Client: Which surface of the target does this nanobody cover?

Consultant: A mostly helical face of a site-specific DNA-methyltransferase (adenine-specific), where hydrophobic side chains lie among charged ones. The structures and outcomes here are all computed, with no measurements behind them.

Client: These are the sequences, each numbered sequentially rather than by an antibody scheme.

Target: MAHLAEEMIRMNRKKQEEIRGFLAWLEDFIGAGVDDLSNKTKVQAYYEIEFPELLAVLKKKKRKLACDPSRRAFGEDLRREYSATVEKLAPLLLRIGEVDRLIDAIVYRLYGLTAEEVAIVEGSLS

Starting nanobody: QVQLVESGGGVVQPGRSLRLSCAASGSISYSLGLGWYRQAPGKQRELVASIDVVLEETNYADSVKGRFTISRDNSKNTMYLQMNSLKPEDTAVYYCYAKIVRLIRGRRPEADDYWGQGTQVTVSS

Predicted structure:
Amino acid sequence: MAHLAEEMIRMNRKKQEEIRGFLAWLEDFIGAGVDDLSNKTKVQAYYEIEFPELLAVLKKKKRKLACDPSRRAFGEDLRREYSATVEKLAPLLLRIGEVDRLIDAIVYRLYGLTAEEVAIVEGSLS
Amino acid sequence: QVQLVESGGGVVQPGRSLRLSCAASGSISYSLGLGWYRQAPGKQRELVASIDVVLEETNYADSVKGRFTISRDNSKNTMYLQMNSLKPEDTAVYYCYAKIVRLIRGRRPEADDYWGQGTQVTVSS
Repeated sequence: MAHLAEEMIRMNRKKQEEIRGFLAWLEDFIGAGVDDLSNKTKVQAYYEIEFPELLAVLKKKKRKLACDPSRRAFGEDLRREYSATVEKLAPLLLRIGEVDRLIDAIVYRLYGLTAEEVAIVEGSLS
Repeated sequence: QVQLVESGGGVVQPGRSLRLSCAASGSISYSLGLGWYRQAPGKQRELVASIDVVLEETNYADSVKGRFTISRDNSKNTMYLQMNSLKPEDTAVYYCYAKIVRLIRGRRPEADDYWGQGTQVTVSS
């Protein structure tokens, strides 16, 4: 039987490596630290938002940046890099979700949860 | 929409080799998984070999370990099954399979299952 916890650790490492790579590129691209932005939470979780929202977040902080985020080339380069990282992350995010649900099902079985009890627990996460 | 087309099947003598190919009409580089299944007459479809693309691991049915090898060439959007030391019990229709990620705007990514039409492999003396 595959060790689901070990697989989850490996997948989360791959996820974090890709995120760190994009954020490192982004900091170089904008000439500013992401941790120095007041809206850093959205930037750190960029893969949870659409590209126009990411661009808007950066435009709101343009005074912190070493470049002009309203320039066309900025938006084009950002979109290219954003699309690349989201494409790489999508299979990881789906697989992490699948494994996480599988782990939850094993835990529910071990604690004797009924299908009704599982539905209650999972309904608050929709 | 991705289409999968198998080729390379045929009739061979026991102990011989065949190489199956599966050409995809779209990218398979960032799929969740790729695989080969087979179905003999009167039996259920069974997994033969698979690639877990996320974890970069291959898996084989016990009956084919050491004889069959799954591989892929992302630049050609093609996966392969090298079948060595073929036995009569390998006779089946072989199907390629892919689970490919679809990005949905404003939603979580989803995956779709795709199957080929199948190619016949017959091993008889």

Is nanobody candidate Y30R+V54T+L55F predicted to bind better, worse or the same as the start?

Consultant: Far worse, with no reliable pose. Originally, binder Y30 rests on target E87, V54 on target M11, P91 and R95, and L55 on target E7 and R10. Disturbing that packing may be costly, but no single mutation can be blamed.

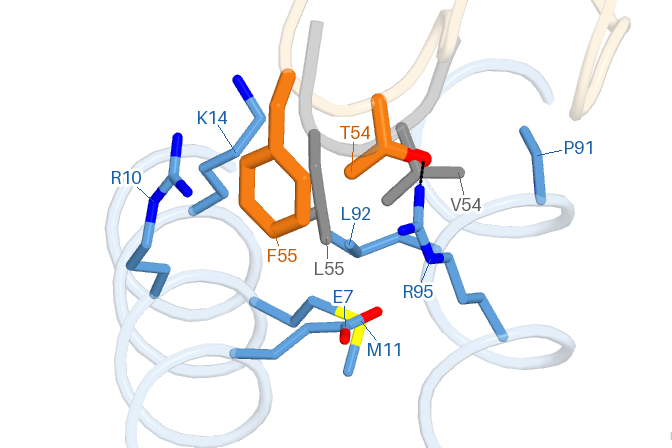
L55F and V54T near target E7, R10, M11, P91 and R95, with old side chains gray, new ones orange and target residues blue. Here and below, any dashes link polar atoms that lie close in one sampled model; the description keeps to bonds found in a majority of the models.

Client: After A111V, does predicted binding go down?

Consultant: Yes, it goes down. Binder A111 in CDR3 only grazes target L94, and valine leaves the pose uncertain. There may be little room for a branched side chain.

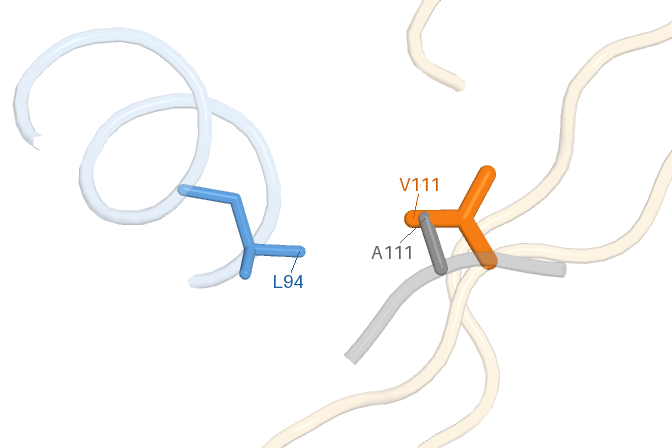
A111V beside target L94.

Client: True or false: R107N changes predicted binding very little.

Consultant: False; it improves, making this the current lead. Binder R107 in CDR3 has no lasting contact. Asparagine hydrogen-bonds to target Y82 and the backbone of target Y47 and I49, and leans on target E50. Its short amide seems well matched to this loop edge.

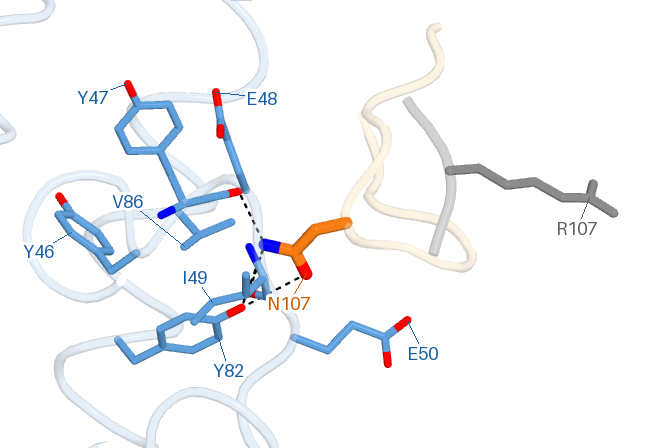
R107N near target Y47, I49, E50 and Y82, with the old binder overlaid on the new pose.

Client: How does D52Y+V101W+N107Q compare with the current lead in the predictions?

Consultant: Worse, and the pose moves. Binder position 52 trades its salt bridge with target R95 for hydrogen bonds to target E7 and R95. Binder W101 lies on target L94, R95 and E98, whereas valine covers A90, P91 and L94. Binder Q107 loses asparagine's hydrogen bonds. Any of these could contribute.

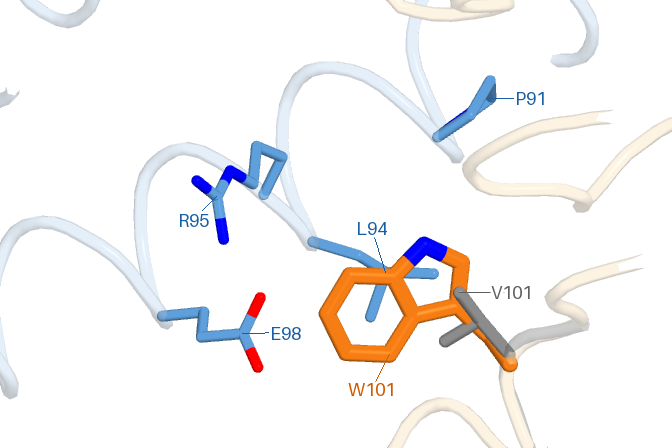
V101W near target P91, L94, R95 and E98, with the old binder overlaid on the new pose.

Client: Does R105E lower the expected binding?

Consultant: No, it stays about level. Either side chain merely brushes target E50, which probably explains why reversing the charge matters so little.

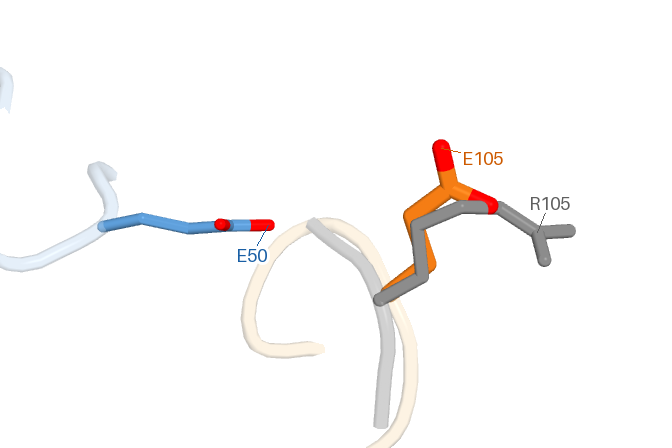
R105E beside target E50.

Client: True or false: L32N+G106K+P109L makes little difference to modelled binding.

Consultant: False; it deteriorates. Binder N32 hydrogen-bonds to target R95 but abandons leucine's packing on target P91 and L94. Binder K106 keeps the backbone hydrogen bond to target E50, and L109 adds target L93 to proline's contacts, while binder N107 loses target Y82. Reduced hydrophobic cover is one possible cause.

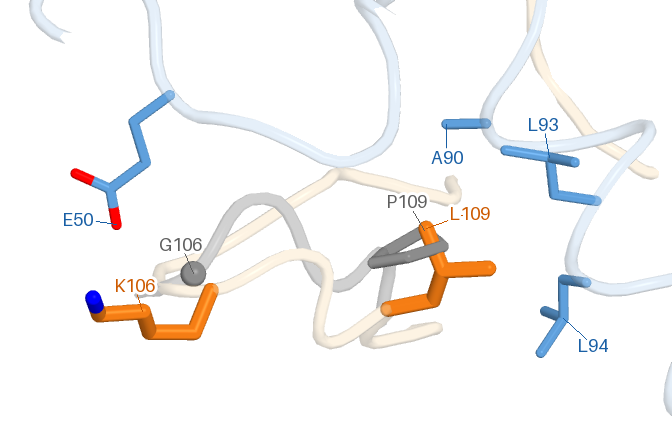
P109L and G106K near target E50, A90, L93 and L94.

Client: Is L103P predicted to be better, worse or the same?

Consultant: Worse. Binder L103 sits against target V86 and A90, and proline makes no consistent contact. It probably lacks the reach, and may also constrain CDR3.

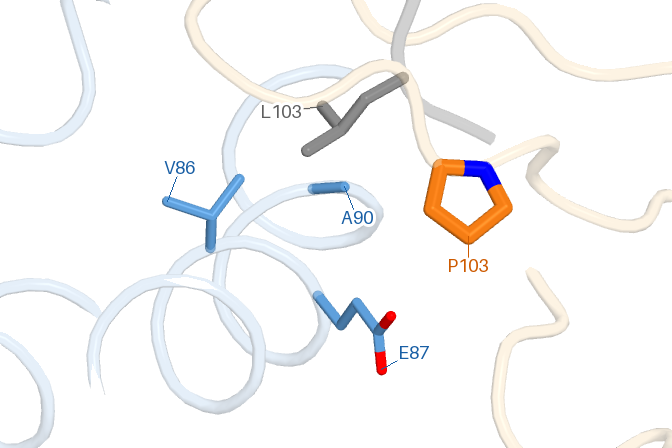
L103P near target V86, E87 and A90.

Client: With E56D, does predicted binding fall?

Consultant: No, it holds roughly steady. The shorter aspartate loses binder E56's salt bridge with target K14, suggesting that this pair contributes little.

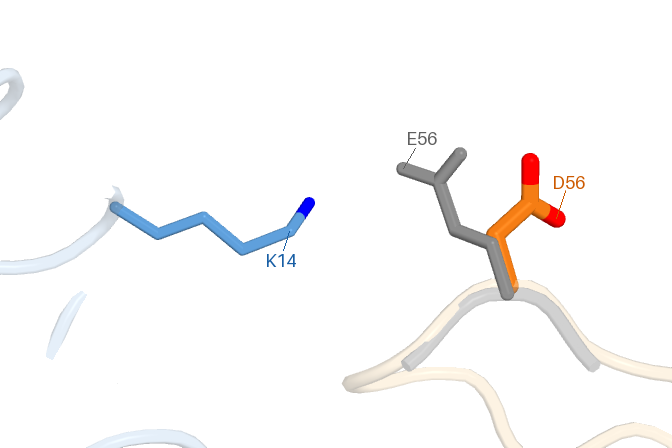
E56D beside target K14.

Client: True or false: Y30F barely alters expected binding.

Consultant: True. In the current lead, binder Y30 in CDR1 touches target E87 and K88. Phenylalanine keeps only E87, so the hydroxyl and the K88 contact look dispensable.

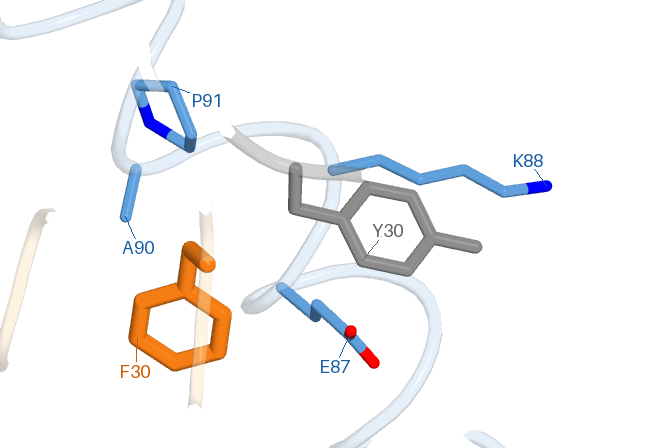
Y30F near target E87, K88 and P91.

Client: Is Y30Q modelled as better, worse or the same?

Consultant: About the same. Glutamine also rests on target E87 and lets go of K88, so an aromatic ring seems unnecessary.

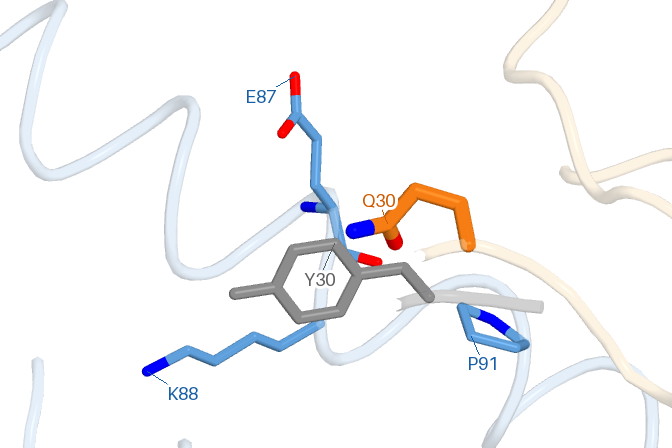
Y30Q near target E87, K88 and P91.

Client: Does V54I+G106I+E110M reduce predicted binding?

Consultant: Yes, it drops. Binder I54 retains valine's contacts, and position 110 still just skims target L94. Binder I106 adds packing on target I49, E50 and V86, but its neighbor N107 loses its hydrogen bonds to the target backbone. The added bulk may displace that asparagine, though the mutations are not separated here.

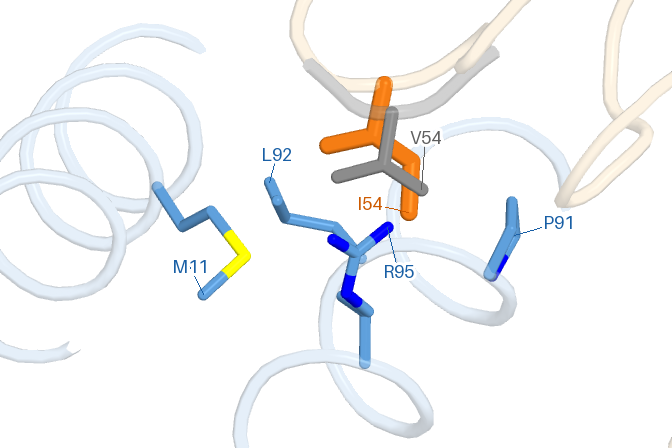
V54I near target M11, P91, L92 and R95.

Client: True or false: L55F+G106S+P109L has little effect on computed binding.

Consultant: False; it deteriorates sharply, and no dependable pose emerges. In the current lead, binder L55 lies against target E7, R10 and M11, G106 bonds to target E50, and P109 covers target A90 and L94. Both candidates containing L55F fare very poorly, which makes the larger ring a suspect without isolating it.

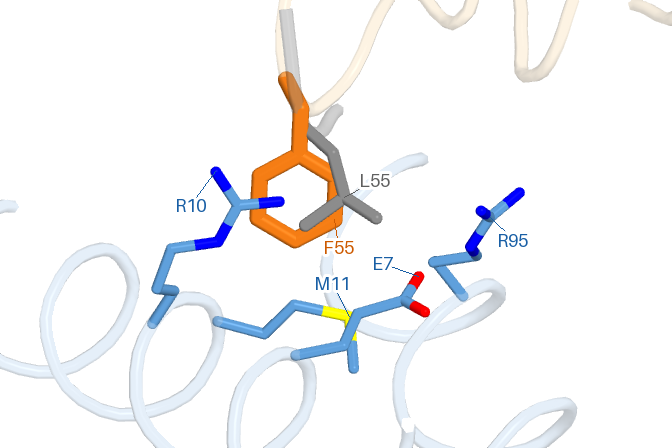
L55F near target E7, R10, M11 and R95.

Client: Does L32V come out better, worse or the same in the predictions?

Consultant: Better, and it becomes the current lead. Valine keeps leucine's packing on target P91 and L94 and adds R95. Binder K99 gains a salt bridge with target E98, and binder A111 settles on target L94, although some contacts elsewhere lapse. The smaller hydrophobic side chain may let the nanobody sit closer to this helix.

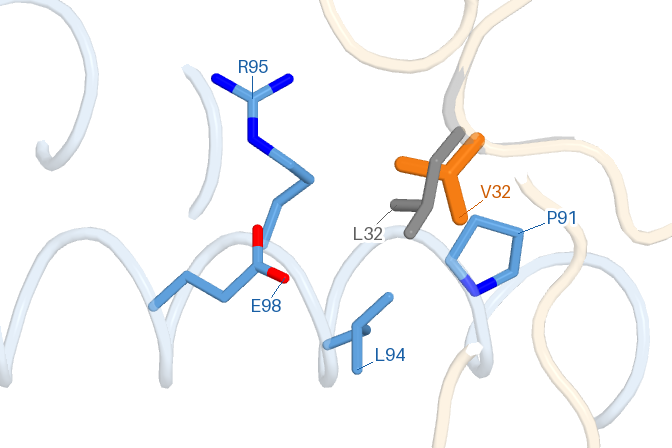
L32V near target P91, L94, R95 and E98.

Client: After G106R, is binding expected to weaken?

Consultant: No, it stays about level. The hydrogen bond to target E50 comes from the binder's backbone, so it survives, and arginine gains no salt bridge despite the acidic surroundings.

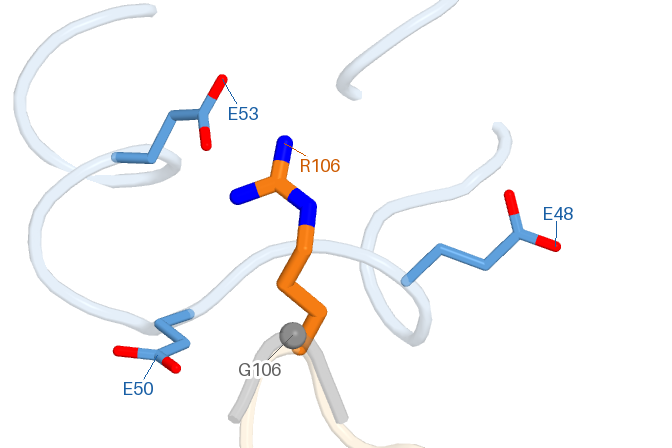
G106R near target E48, E50 and E53.

Client: True or false: L55E leaves predicted binding much as it is.

Consultant: False; it deteriorates greatly. Glutamate forms a salt bridge with target R10, but binder E57 loses its own to that residue. Leucine's packing on target E7, R10 and M11 disappears, as does its backbone hydrogen bond to R10, and the new charge sits near E7. Lost packing and repulsion plausibly outweigh the new pairing.

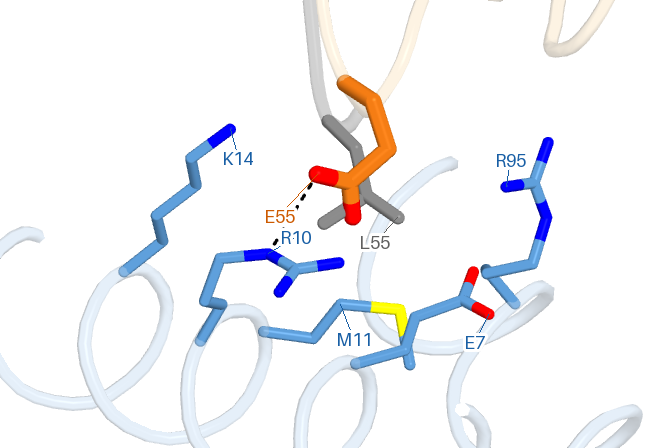
L55E near target E7, R10, M11 and K14.

Client: Is S29E+Y30H+R105E predicted to be better, worse or the same?

Consultant: About the same. Binder position 29 stays out of regular contact, H30 touches target K88 as well as E87, and position 105 still only grazes target E50. Binder V32 loses target L94 and R95 without an evident net cost.

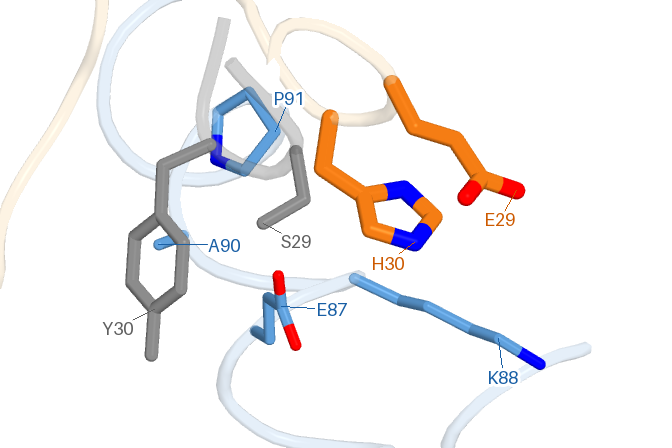
Y30H and S29E near target E87, K88 and P91.

Client: With Y30H+K99R+I104T, does modelled binding go down?

Consultant: No, it goes up instead, and this becomes the current lead. Binder H30 still rests on target E87, R99 preserves the salt bridge with target E98, and position 104 has no persistent contact before or after. The contacts do not explain the gain, and no mutation can be credited alone.

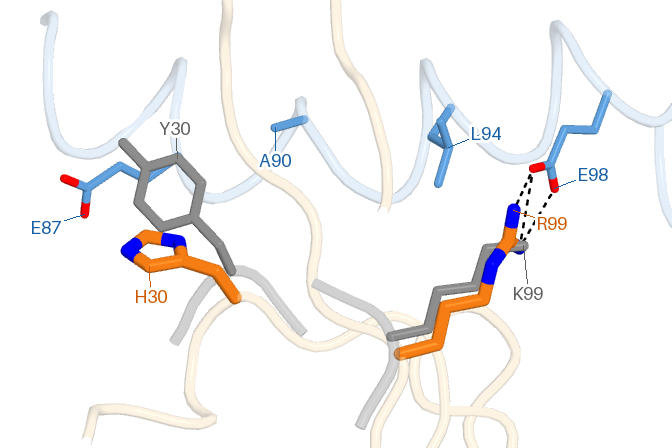
Y30H and K99R near target E87, A90, L94 and E98.

Client: Which design is best overall?

Consultant: That last candidate, carrying Y30H+L32V+K99R+I104T+R107N. It is predicted to bind far better than the start, with moderate confidence in the interface.

Final nanobody: QVQLVESGGGVVQPGRSLRLSCAASGSISHSVGLGWYRQAPGKQRELVASIDVVLEETNYADSVKGRFTISRDNSKNTMYLQMNSLKPEDTAVYYCYARIVRLTRGNRPEADDYWGQGTQVTVSS

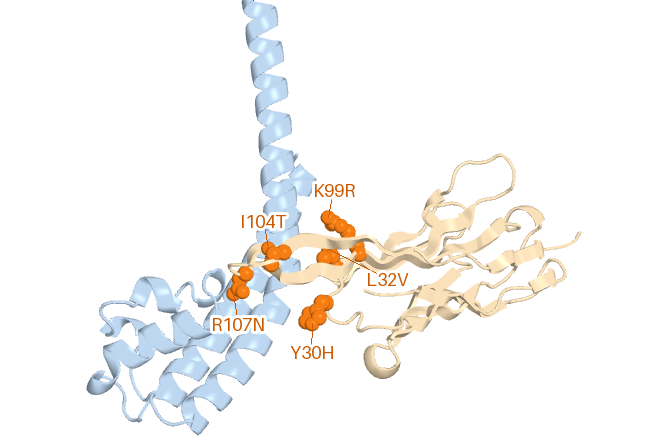
The whole final complex, with the target pale blue, the binder pale orange and side chains that differ from the start as orange spheres.

Client: What does this target want from a binder?

Consultant: The predictions favor aliphatic side chains against its helices: binder V32 and V101 around target P91 and L94, L103 on target V86 and A90, and V54 and L55 around target M11. Binder P109 and a small A111 complete the cover of target L94.

Among polar contacts, they favor asparagine at binder 107, bonding to target Y82 and the backbone of Y47 and I49. The best design also pairs binder D52 with target R95, E57 with target R10, and R99 with target E98, though their separate worth is untested. Binder positions 30, 56 and 105 tolerate the substitutions tried, and 106 accepts arginine.

The predictions argue against glutamate at binder 55, proline at 103 and valine at 111. Less certainly, since the evidence comes from combined mutations, they disfavor phenylalanine at binder 55, asparagine at 32 and changes that disrupt the hydrogen bonds of binder N107.